# Fitting an antibody to a DUF433 protein

How can an antibody complement a surface that mixes opposite charges with aromatic rings and exposed backbone? Covering nonpolar groups is usually favorable, but polar groups that lose their water need new partners. This site on a DUF433 domain-containing protein from the Bacteroidota/Chlorobiota group presents both kinds, spread over loops and helices.

Target sequence: MTARQSIQIDPEVLGGTPVFSGTRVAIQTLFDYLETSSLNDFLEGYPSVSREQAETVIELASKLLNTFSTEYEGVA

Starting antibody Fv: VH: QVQLQQSGAELMNPGASVKISCKSTGYTFTRYFIEWVKQRPGHGLEWMGEIYPGNGKTNHNEKFKGKAIFTADASSNTAYMELSSLTSEDSAVYYCARDNYISGEGMAYWGQGTLVTVSA VL: DVLMTQTPLSLPVSLGDQASISCRSSQTPPPFQPEIRLEWYLQKPGQSPKLLIYKVSNRFSGVPDRVSGSGSGTDFTLKISRVEAEDLGVYYCFQILDISLTFGGGTKLEIK

Here is the predicted structure of the unmutated complex.
Amino acid sequence: MTARQSIQIDPEVLGGTPVFSGTRVAIQTLFDYLETSSLNDFLEGYPSVSREQAETVIELASKLLNTFSTEYEGVA
Amino acid sequence: QVQLQQSGAELMNPGASVKISCKSTGYTFTRYFIEWVKQRPGHGLEWMGEIYPGNGKTNHNEKFKGKAIFTADASSNTAYMELSSLTSEDSAVYYCARDNYISGEGMAYWGQGTLVTVSA
Amino acid sequence: DVLMTQTPLSLPVSLGDQASISCRSSQTPPPFQPEIRLEWYLQKPGQSPKLLIYKVSNRFSGVPDRVSGSGSGTDFTLKISRVEAEDLGVYYCFQILDISLTFGGGTKLEIK
């Protein structure tokens, strides 16, 4: 599953905030949950979001952080 | 000028199937959920399910899973509901409505309703 | 399976009375759901429902100030401060909990 299949960015949805595709749920809500709870807790609270969608978003975030860290070598 | 226009009344035999249309104008069809609502004579409103036309994803009230099928055609800005194996319990007015989940305003725009009558 | 219980089922009033309609959800919201999608609709005979209140307490465009909504958790209230003839009809609450969308049973506001 690709990022495009998992995420919808629409300028008018929540002021342009990315949502999980086909849902009313903001991507940020997943990461707010993960600060204090588990992925399983998020999926239980937001059954419109599939595990596959959530895991794809987590994986994308990890890849972006790795890319960002590589490009900012020496920043500190 | 958002408008939802439903297909006309249907008189059906038991056991048949019927397909109701809901044509949208005045907004971007693929960006909002379309809700389907049943109202039997003398009864309240009952949510049947929804479709997100942007990707075709549907959610059902469990009561109507297996009874109703929701589809959408983005090229004609039209949502459809198909009811199968009709009985007298399916005699009702059926509404479509757009959920504005973007602002959280809910269902400000409704179709005019489609009366389905299933003969005894 | 979420149930929305409305009370009363019938509310006879005189014009000018205050009216109050209650709606209770059977489900405690899951944690980390800060926004409450609770709406009120009015339906008159032979018409499609009309949106009055969204997100618990926000009036939709064109809805008069005498109509107000309040509540939190599982308990919600619609109030009409001075009932007018245009307020008569059947009121429904409606809750969205991600994929669970549920109408209350309705409250008929009618003249004594």
């Amino acid at each position: 599953m690709t990022a495009r299949q998992s995420i919808q960015i629409d300028p008018e949805v929540l002021g342009g905030t990315p949502v999980f595709s086909g849902t009313r749920v903001a991507i940020q809500t997943l990461f707010d949950y993960l600060e204090t709870s588990s992925l399983n807790d998020f999926l239980e609270g937001y059954p419109s979001v599939s595990r596959e969608q959530a895991e794809t978003v987590i994986e994308l975030a990890s890849k972006l952080l790795n890319t960002f860290s590589t490009e900012y070598e020496g920043v500190a | 000028q958002v408008q939802l226009q439903q297909s006309g009344a249907e008189l059906m035999n038991p056991g048949a199937s019927v397909k109701i249309s809901c044509k949208s104008t005045g907004y971007t069809f693929t960006r909002y959920f379309i809700e389907w609502v049943k109202q039997r004579p003398g009864h309240g409103l009952e949510w049947m399910g929804e479709i997100y036309p942007g990707n075709g994803k549907t959610n059902h009230n469990e009561k109507f899973k297996g009874k109703a099928i929701f589809t959408a055609d983005a090229s004609s800005n039209t949502a459809y509901m198909e009811l199968s194996s009709l009985t007298s319990e399916d005699s009702a007015v059926y509404y479509c409505a757009r959920d504005n989940y973007i602002s959280g305003e809910g269902m400000a725009y409704w179709g005019q309703g489609t009366l389905v009558t299933v003969s005894a | 399976d979420v149930l929305m219980t409305q009370t009363p089922l019938s509310l006879p009033v005189s014009l000018g009375d205050q009216a109050s309609i209650s709606c209770r959800s059977s489900q405690t919201p899951p944690p980390f759901q800060p926004e409450i999608r609770l709406e009120w609709y009015l339906q008159k005979p032979g018409q499609s429902p009309k949106l009055l209140i969204y997100k618990v307490s926000n009036r939709f465009s064109g809805v008069p100030d005498r109509v107000s909504g309040s509540g939190s958790g599982t308990d919600f209230t619609l109030k009409i401060s001075r009932v007018e003839a245009e307020d008569l009809g059947v009121y429904y609450c409606f809750q969205i909990l991600d994929i669970s969308l549920t109408f209350g049973g309705g409250t008929k506001l009618e003249i004594k």

All structures and binding effects described here are computed, and none is measured. Antibody residues carry H: or L: for the heavy or light chain, while target residues have no prefix. Numbering runs sequentially along each chain. Each step makes a substitution in the template, meaning the best design so far.

## 1. L:F32D

In CDR-L1, L:F32 rests against Y33 on a target helix. What happens when aspartate replaces it?

Predicted affinity falls, and the template keeps phenylalanine. No reliable model of the complex emerges, but a short, charged side chain is plausibly a poor partner for the ring of Y33.

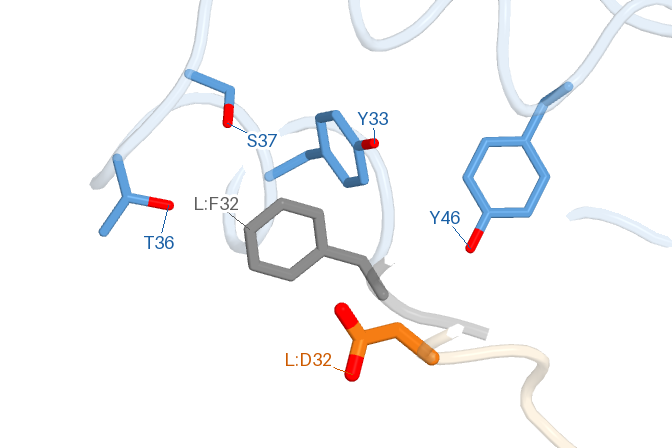
L:F32D near Y33, T36, S37 and Y46, with the old side chain in gray, the new one in orange and target residues in blue. In every panel, a dashed line is a polar contact in that particular model; the discussion ignores those that don't recur across predictions.

## 2. H:Y101R

H:Y101, in CDR-H3, lies against R24. How does arginine fare in its place?

It comes out behind in the prediction and is dropped. Its contacts cannot be assigned with confidence, though a positive charge beside R24 would probably be repelled.

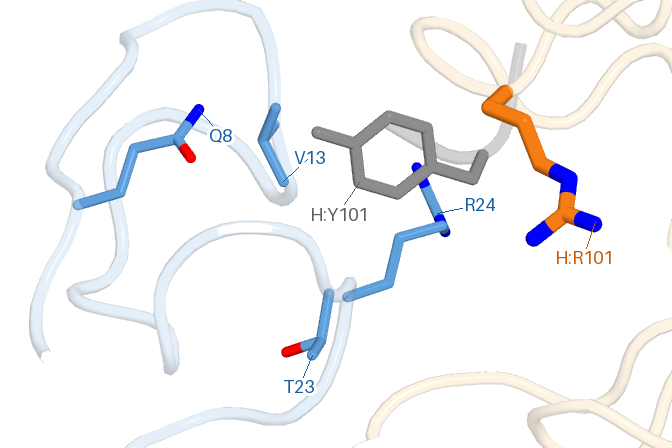
H:Y101R with Q8, V13, T23 and R24.

## 3. L:F32I

L:F32 still contacts Y33. What follows from exchanging its ring for the branched side chain of isoleucine?

Predicted affinity increases, and L:F32I enters the template. Isoleucine touches both D32 and Y33, and its backbone hydrogen-bonds to Y33 and Y46, although L:Q33 loses contact with Y46. The smaller hydrophobic group may preserve packing while letting the loop's backbone approach the tyrosines.

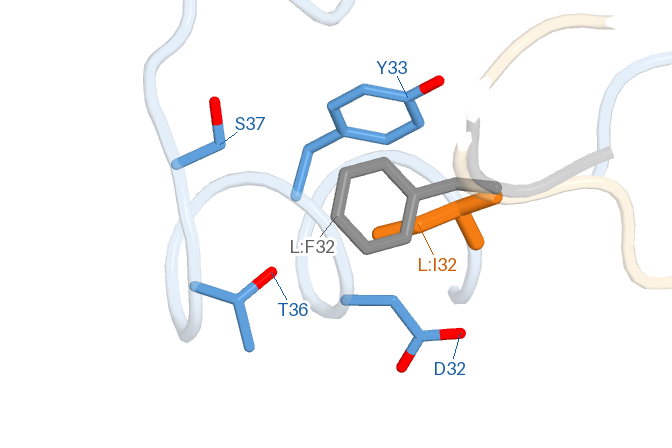
L:F32I beside D32, Y33, T36 and S37.

## 4. L:I96A

L:I96, in CDR-L3, sits against R24. What does trimming it to alanine do?

Predicted affinity falls sharply, so isoleucine stays. The complex is too uncertain to inspect. Arginine has a nonpolar stem as well as a charged tip, and alanine may be too short to support it.

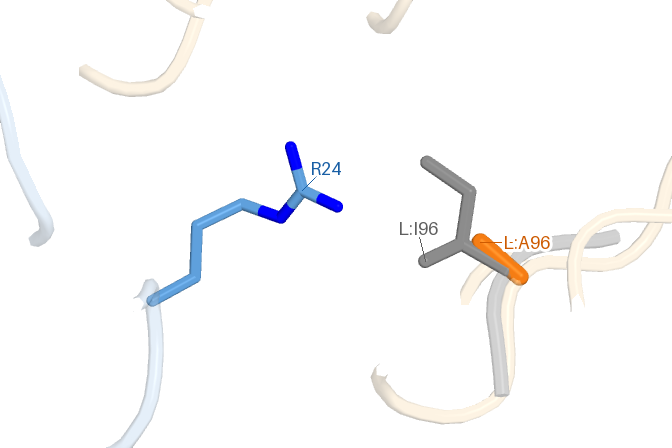
L:I96A next to R24.

## 5. L:D98N

L:D98, in CDR-L3, lies along Y46, P47 and S48, hydrogen-bonding to the backbone and side chain of S48. How does its neutral counterpart, asparagine, compare?

It comes out far behind in the prediction, with no dependable binding arrangement, and is discarded. Asparagine has a similar shape but replaces an acceptor oxygen with a donor group, which may disrupt the bonds to S48.

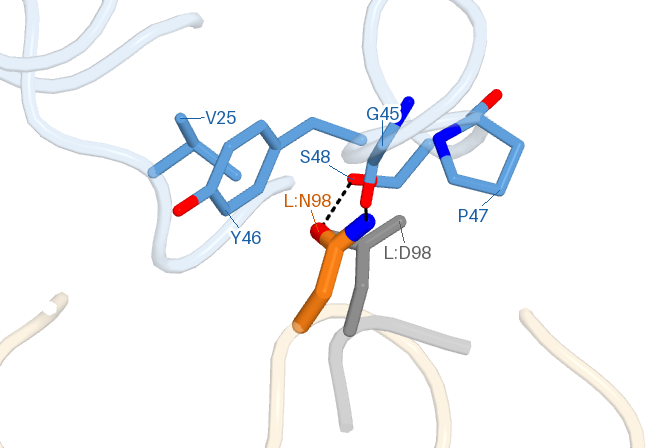
L:D98N with G45, Y46, P47 and S48.

## 6. H:Y101P

In the current template, H:Y101 contacts R24 and hydrogen-bonds to Q8. What is the effect of proline here?

Predicted affinity rises, and H:Y101P is carried forward. Proline keeps the R24 contact while its neighbors rearrange. Hydrogen bonds form between the H:R31 backbone and Q8, H:Y32 and E12, and H:N100 and D10. Meanwhile, H:R31 loses its packing and salt bridge with D10, and H:I102 leaves V13. Compact and uncharged, proline may shape the loop favorably without repelling R24.

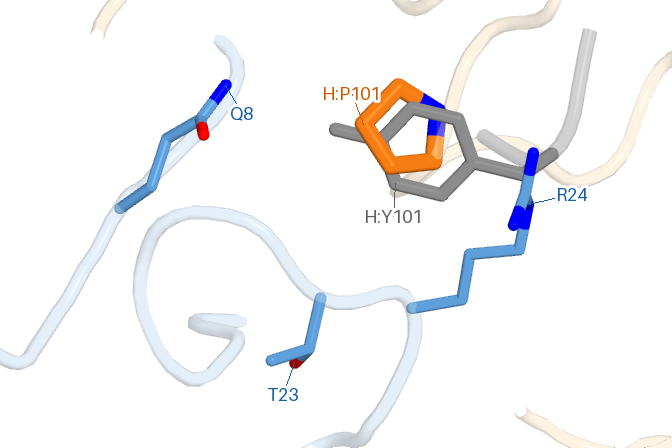
H:Y101P among Q8, T23 and R24.

## 7. H:Y52F

H:Y52, in CDR-H2, covers G22 and hydrogen-bonds to Q8. What happens when substitution by phenylalanine removes its hydroxyl?

Predicted affinity is about the same, and the template stands. The ring still covers G22, but the Q8 bond disappears, as does the bond between H:Y32 and E12. The hydroxyl seems to offer little net benefit.

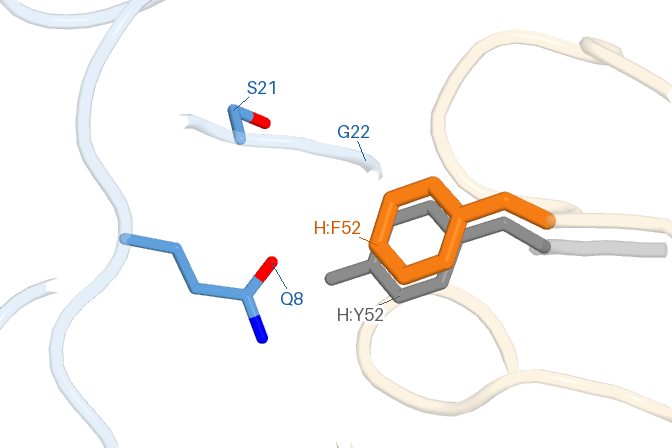
H:Y52F near Q8, S21 and G22.

## 8. L:D98S

L:D98 retains its contacts from Y46 to S48, including the hydrogen bonds to S48. How does serine perform there?

Predicted affinity decreases steeply, and aspartate remains. There is no trustworthy structure to read. Since serine and asparagine can both form hydrogen bonds, their shared setback suggests that the carboxylate itself matters.

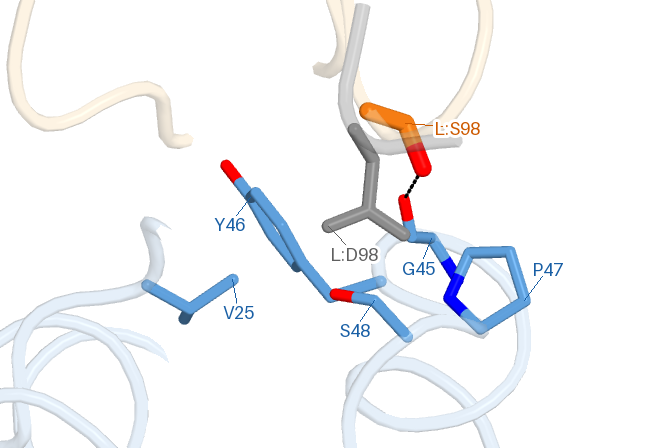
L:D98S beside G45, Y46, P47 and S48.

## 9. L:I32F

L:I32 touches D32 and Y33 and bonds through its backbone to Y33 and Y46. With H:P101 now present, what does restoring phenylalanine do?

Predicted affinity decreases, so the template keeps isoleucine. Phenylalanine also touches D32 and Y33, but its backbone bonds to T29 instead. L:P31 gains contacts with Y33 and Y46, L:Q33 returns to Y46, and L:D98 loses P47. The larger ring appears to seat the loop less favorably, consistent with step 3.

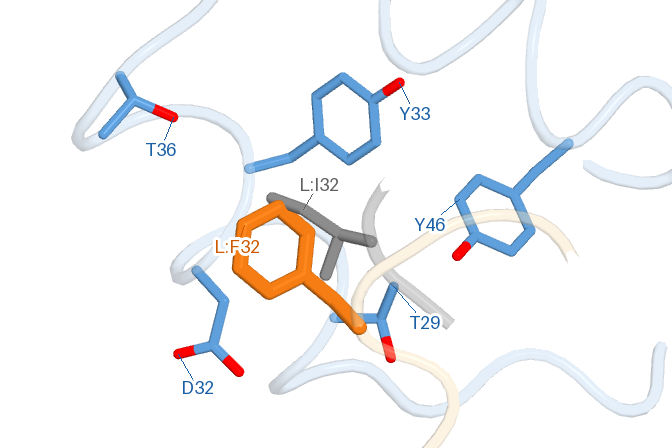
L:I32F with T29, D32, Y33 and Y46.

## 10. H:R31S

In CDR-H1, H:R31 hydrogen-bonds through its backbone to Q8 and through its side chain to the backbone of I9. What changes with serine?

The prediction is roughly level, and the substitution is not adopted. Serine keeps the Q8 bond, loses I9 and touches P11, while H:Y32 settles against E12. The new packing may offset the lost bond.

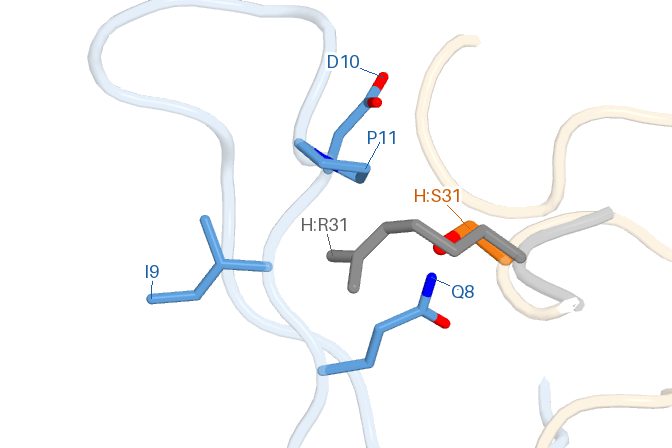
H:R31S alongside Q8, I9, D10 and P11.

## 11. L:I99V

L:I99, in CDR-L3, leans on P47 and S48. How does valine, one carbon smaller, compare?

Predicted affinity holds steady, leaving the template as it is. Valine reaches the same residues, suggesting that the extra carbon is dispensable. Elsewhere, H:I102 gains contact with G16 and H:Y32 loses its bond to E12.

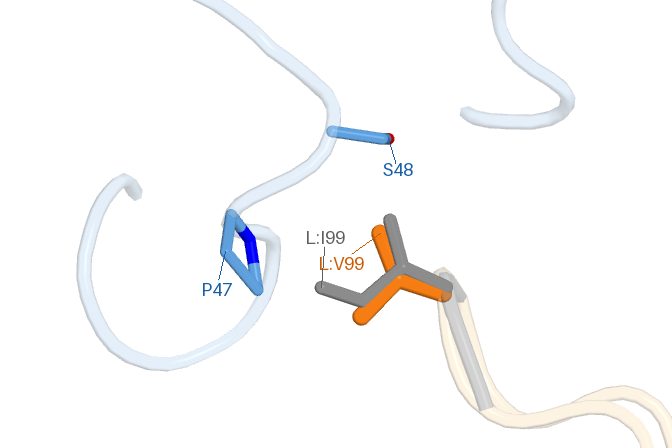
L:I99V next to P47 and S48.

## 12. L:P31R

L:P31, in CDR-L1, only grazes Y33. What comes of placing a long, flexible arginine here?

Predicted affinity is essentially unchanged, and proline stays. Arginine lies against Y33, bonds to it through the backbone, and hydrogen-bonds to T36 and S37. The cost of ordering and desolvating arginine may cancel these gains.

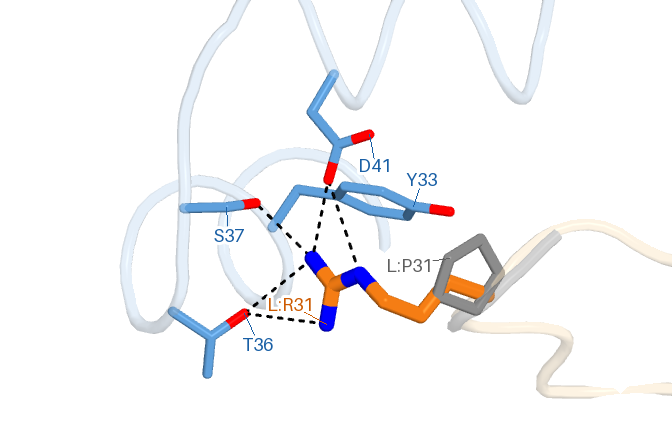
L:P31R near Y33, T36, S37 and D41.

## 13. H:R31K

H:R31 still bonds to Q8 and the I9 backbone. What does lysine, with the same charge, do?

It draws about level in the prediction, and the template keeps arginine. The backbone bond to Q8 survives while the I9 bond goes. As with serine, this suggests that the I9 bond contributes little.

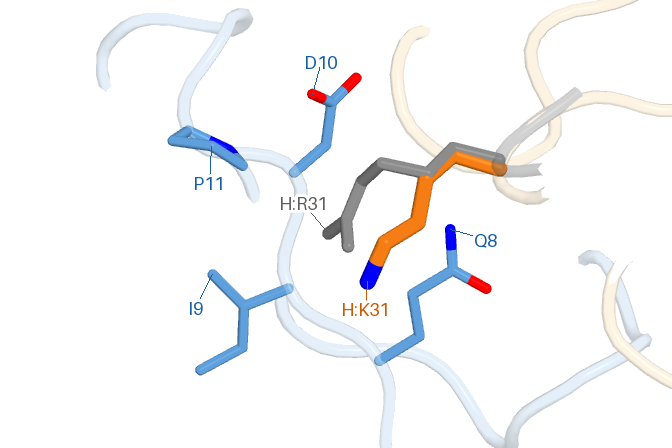
H:R31K with Q8, I9, D10 and P11.

## 14. H:I102Y

H:I102, in CDR-H3, now nestles against Q8, I9, D10 and V19. What happens when it becomes tyrosine?

The design comes out ahead in the prediction and becomes the template. Tyrosine keeps those contacts and reaches P11. H:Y32 gains a hydrogen bond to D10 and packing against P11 and E12, while the bonds from the H:R31 backbone to Q8 and from H:K57 to the S48 backbone are lost. The broad ring probably covers this target loop more fully.

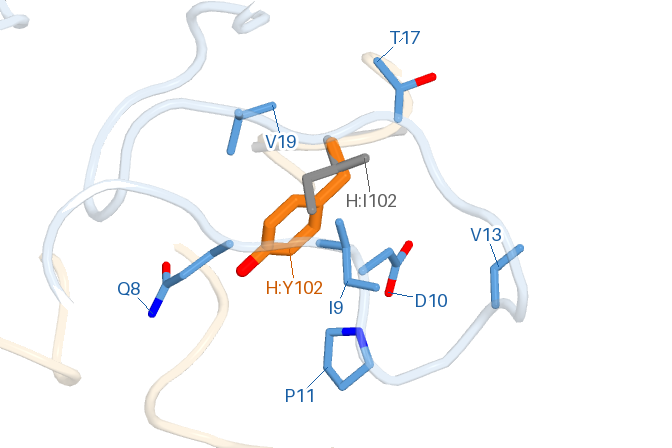
H:I102Y among Q8, I9, D10, P11 and V19.

## 15. H:R31S

In this template, H:R31 touches Q8 and P11 and bonds to the I9 backbone. How does serine fare in these surroundings?

Predicted affinity stays about where it is, and arginine is retained. Serine touches only P11, and H:Y52 loses its bond to Q8. The long side chain again seems optional.

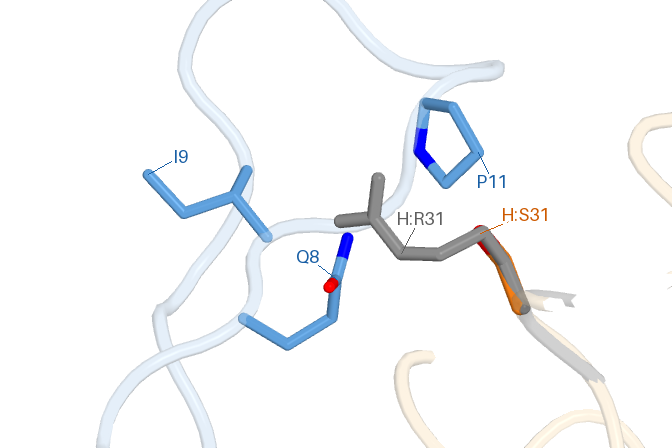
H:R31S beside Q8, I9 and P11.

## 16. H:Y52F

H:Y52 still covers G22 and bonds to Q8. What does phenylalanine do with H:Y102 present?

The prediction shows no clear difference, so the template is unaltered. Phenylalanine keeps the G22 contact, and H:Y102 now hydrogen-bonds to Q8, perhaps compensating for the missing hydroxyl.

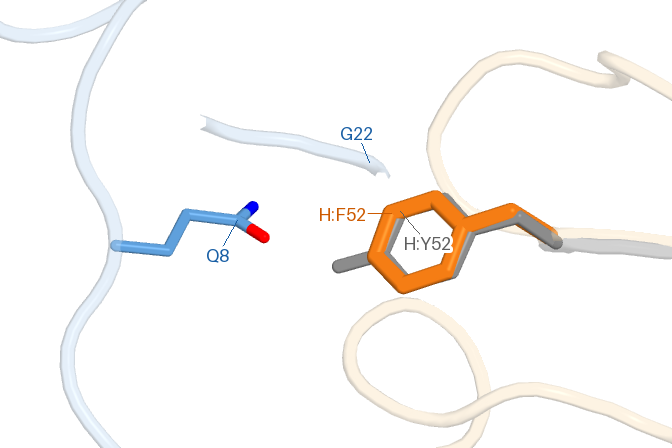
H:Y52F with Q8 and G22.

## 17. H:Y32I

H:Y32, in CDR-H1, hydrogen-bonds to D10 and E12 and rests on P11 and E12. What is the result of substituting isoleucine?

Predicted affinity falls, and tyrosine stays. Isoleucine makes no persistent target contact, and H:R98 loses its salt bridge to E12. H:R31 trades its I9 bond for a salt bridge with D10, while H:Y102 leaves Q8 and gains V13 and G16. Tyrosine's reach and hydroxyl likely help hold this acidic loop in place.

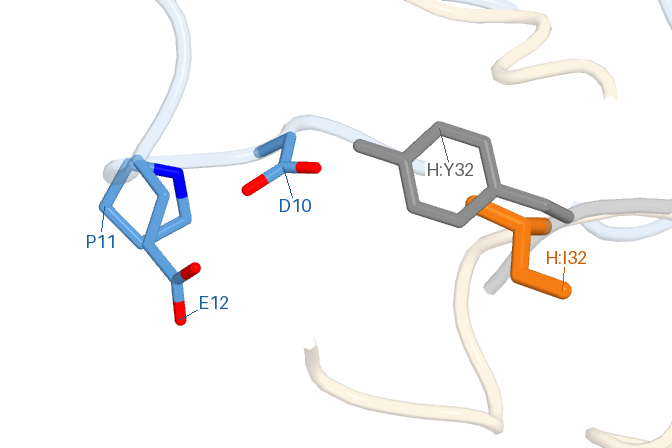
H:Y32I near D10, P11 and E12.

## 18. H:Y102S

H:Y102 spans Q8 through P11 and also touches V19. How does serine compare?

It comes out behind in the prediction and is set aside. Serine hydrogen-bonds to the T17 backbone but retains packing only with D10, and H:Y32 loses P11. Together with step 14, this suggests that broad coverage matters more here than an added polar bond.

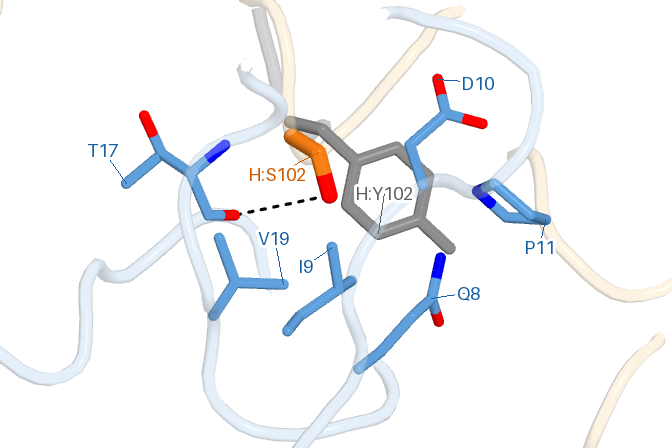
H:Y102S with Q8, D10, P11, T17 and V19.

## What this target wants from a binder

The best design combines L:F32I, H:Y101P and H:I102Y, and comes out far ahead of the starting antibody in the prediction, with a confidently modelled interface.

Its sequence: VH: QVQLQQSGAELMNPGASVKISCKSTGYTFTRYFIEWVKQRPGHGLEWMGEIYPGNGKTNHNEKFKGKAIFTADASSNTAYMELSSLTSEDSAVYYCARDNPYSGEGMAYWGQGTLVTVSA VL: DVLMTQTPLSLPVSLGDQASISCRSSQTPPPIQPEIRLEWYLQKPGQSPKLLIYKVSNRFSGVPDRVSGSGSGTDFTLKISRVEAEDLGVYYCFQILDISLTFGGGTKLEIK

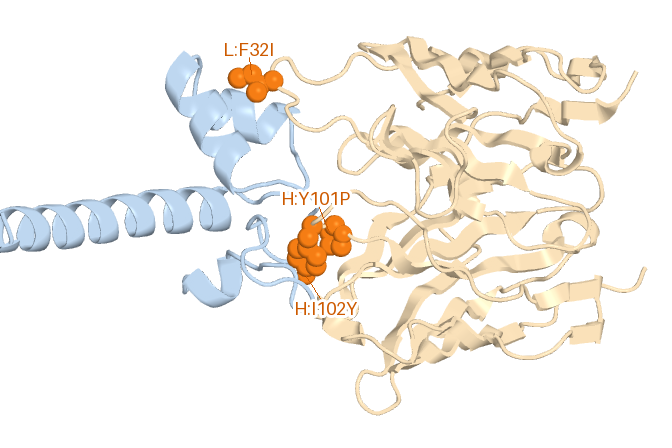
The whole final complex, with the target in pale blue, the binder in pale orange and side chains that differ from the start as orange spheres.

The predictions most strongly favor keeping aspartate at L:98, where it bonds to S48, and a substantial hydrophobic side chain, isoleucine, at L:96 against R24. They also favor compact, neutral proline at H:101 beside that arginine. H:E35, H:E50 and H:D99 form salt bridges with R24 and H:F33 lies against it, although no step tests these residues.

On the target loop from Q8 to E12, the predictions favor tyrosine at H:102 for broad packing and at H:32 for bonds to D10 and E12. Against the helix bearing Y33, they favor isoleucine at L:32 over either phenylalanine or aspartate. H:31, H:52, L:31 and L:99 tolerate the substitutions tried, even when contacts are gained or lost.

To preserve predicted affinity, avoid neutralizing L:98, shrinking L:96 or H:102, placing positive charge at H:101, or exchanging H:Y32 for an aliphatic side chain.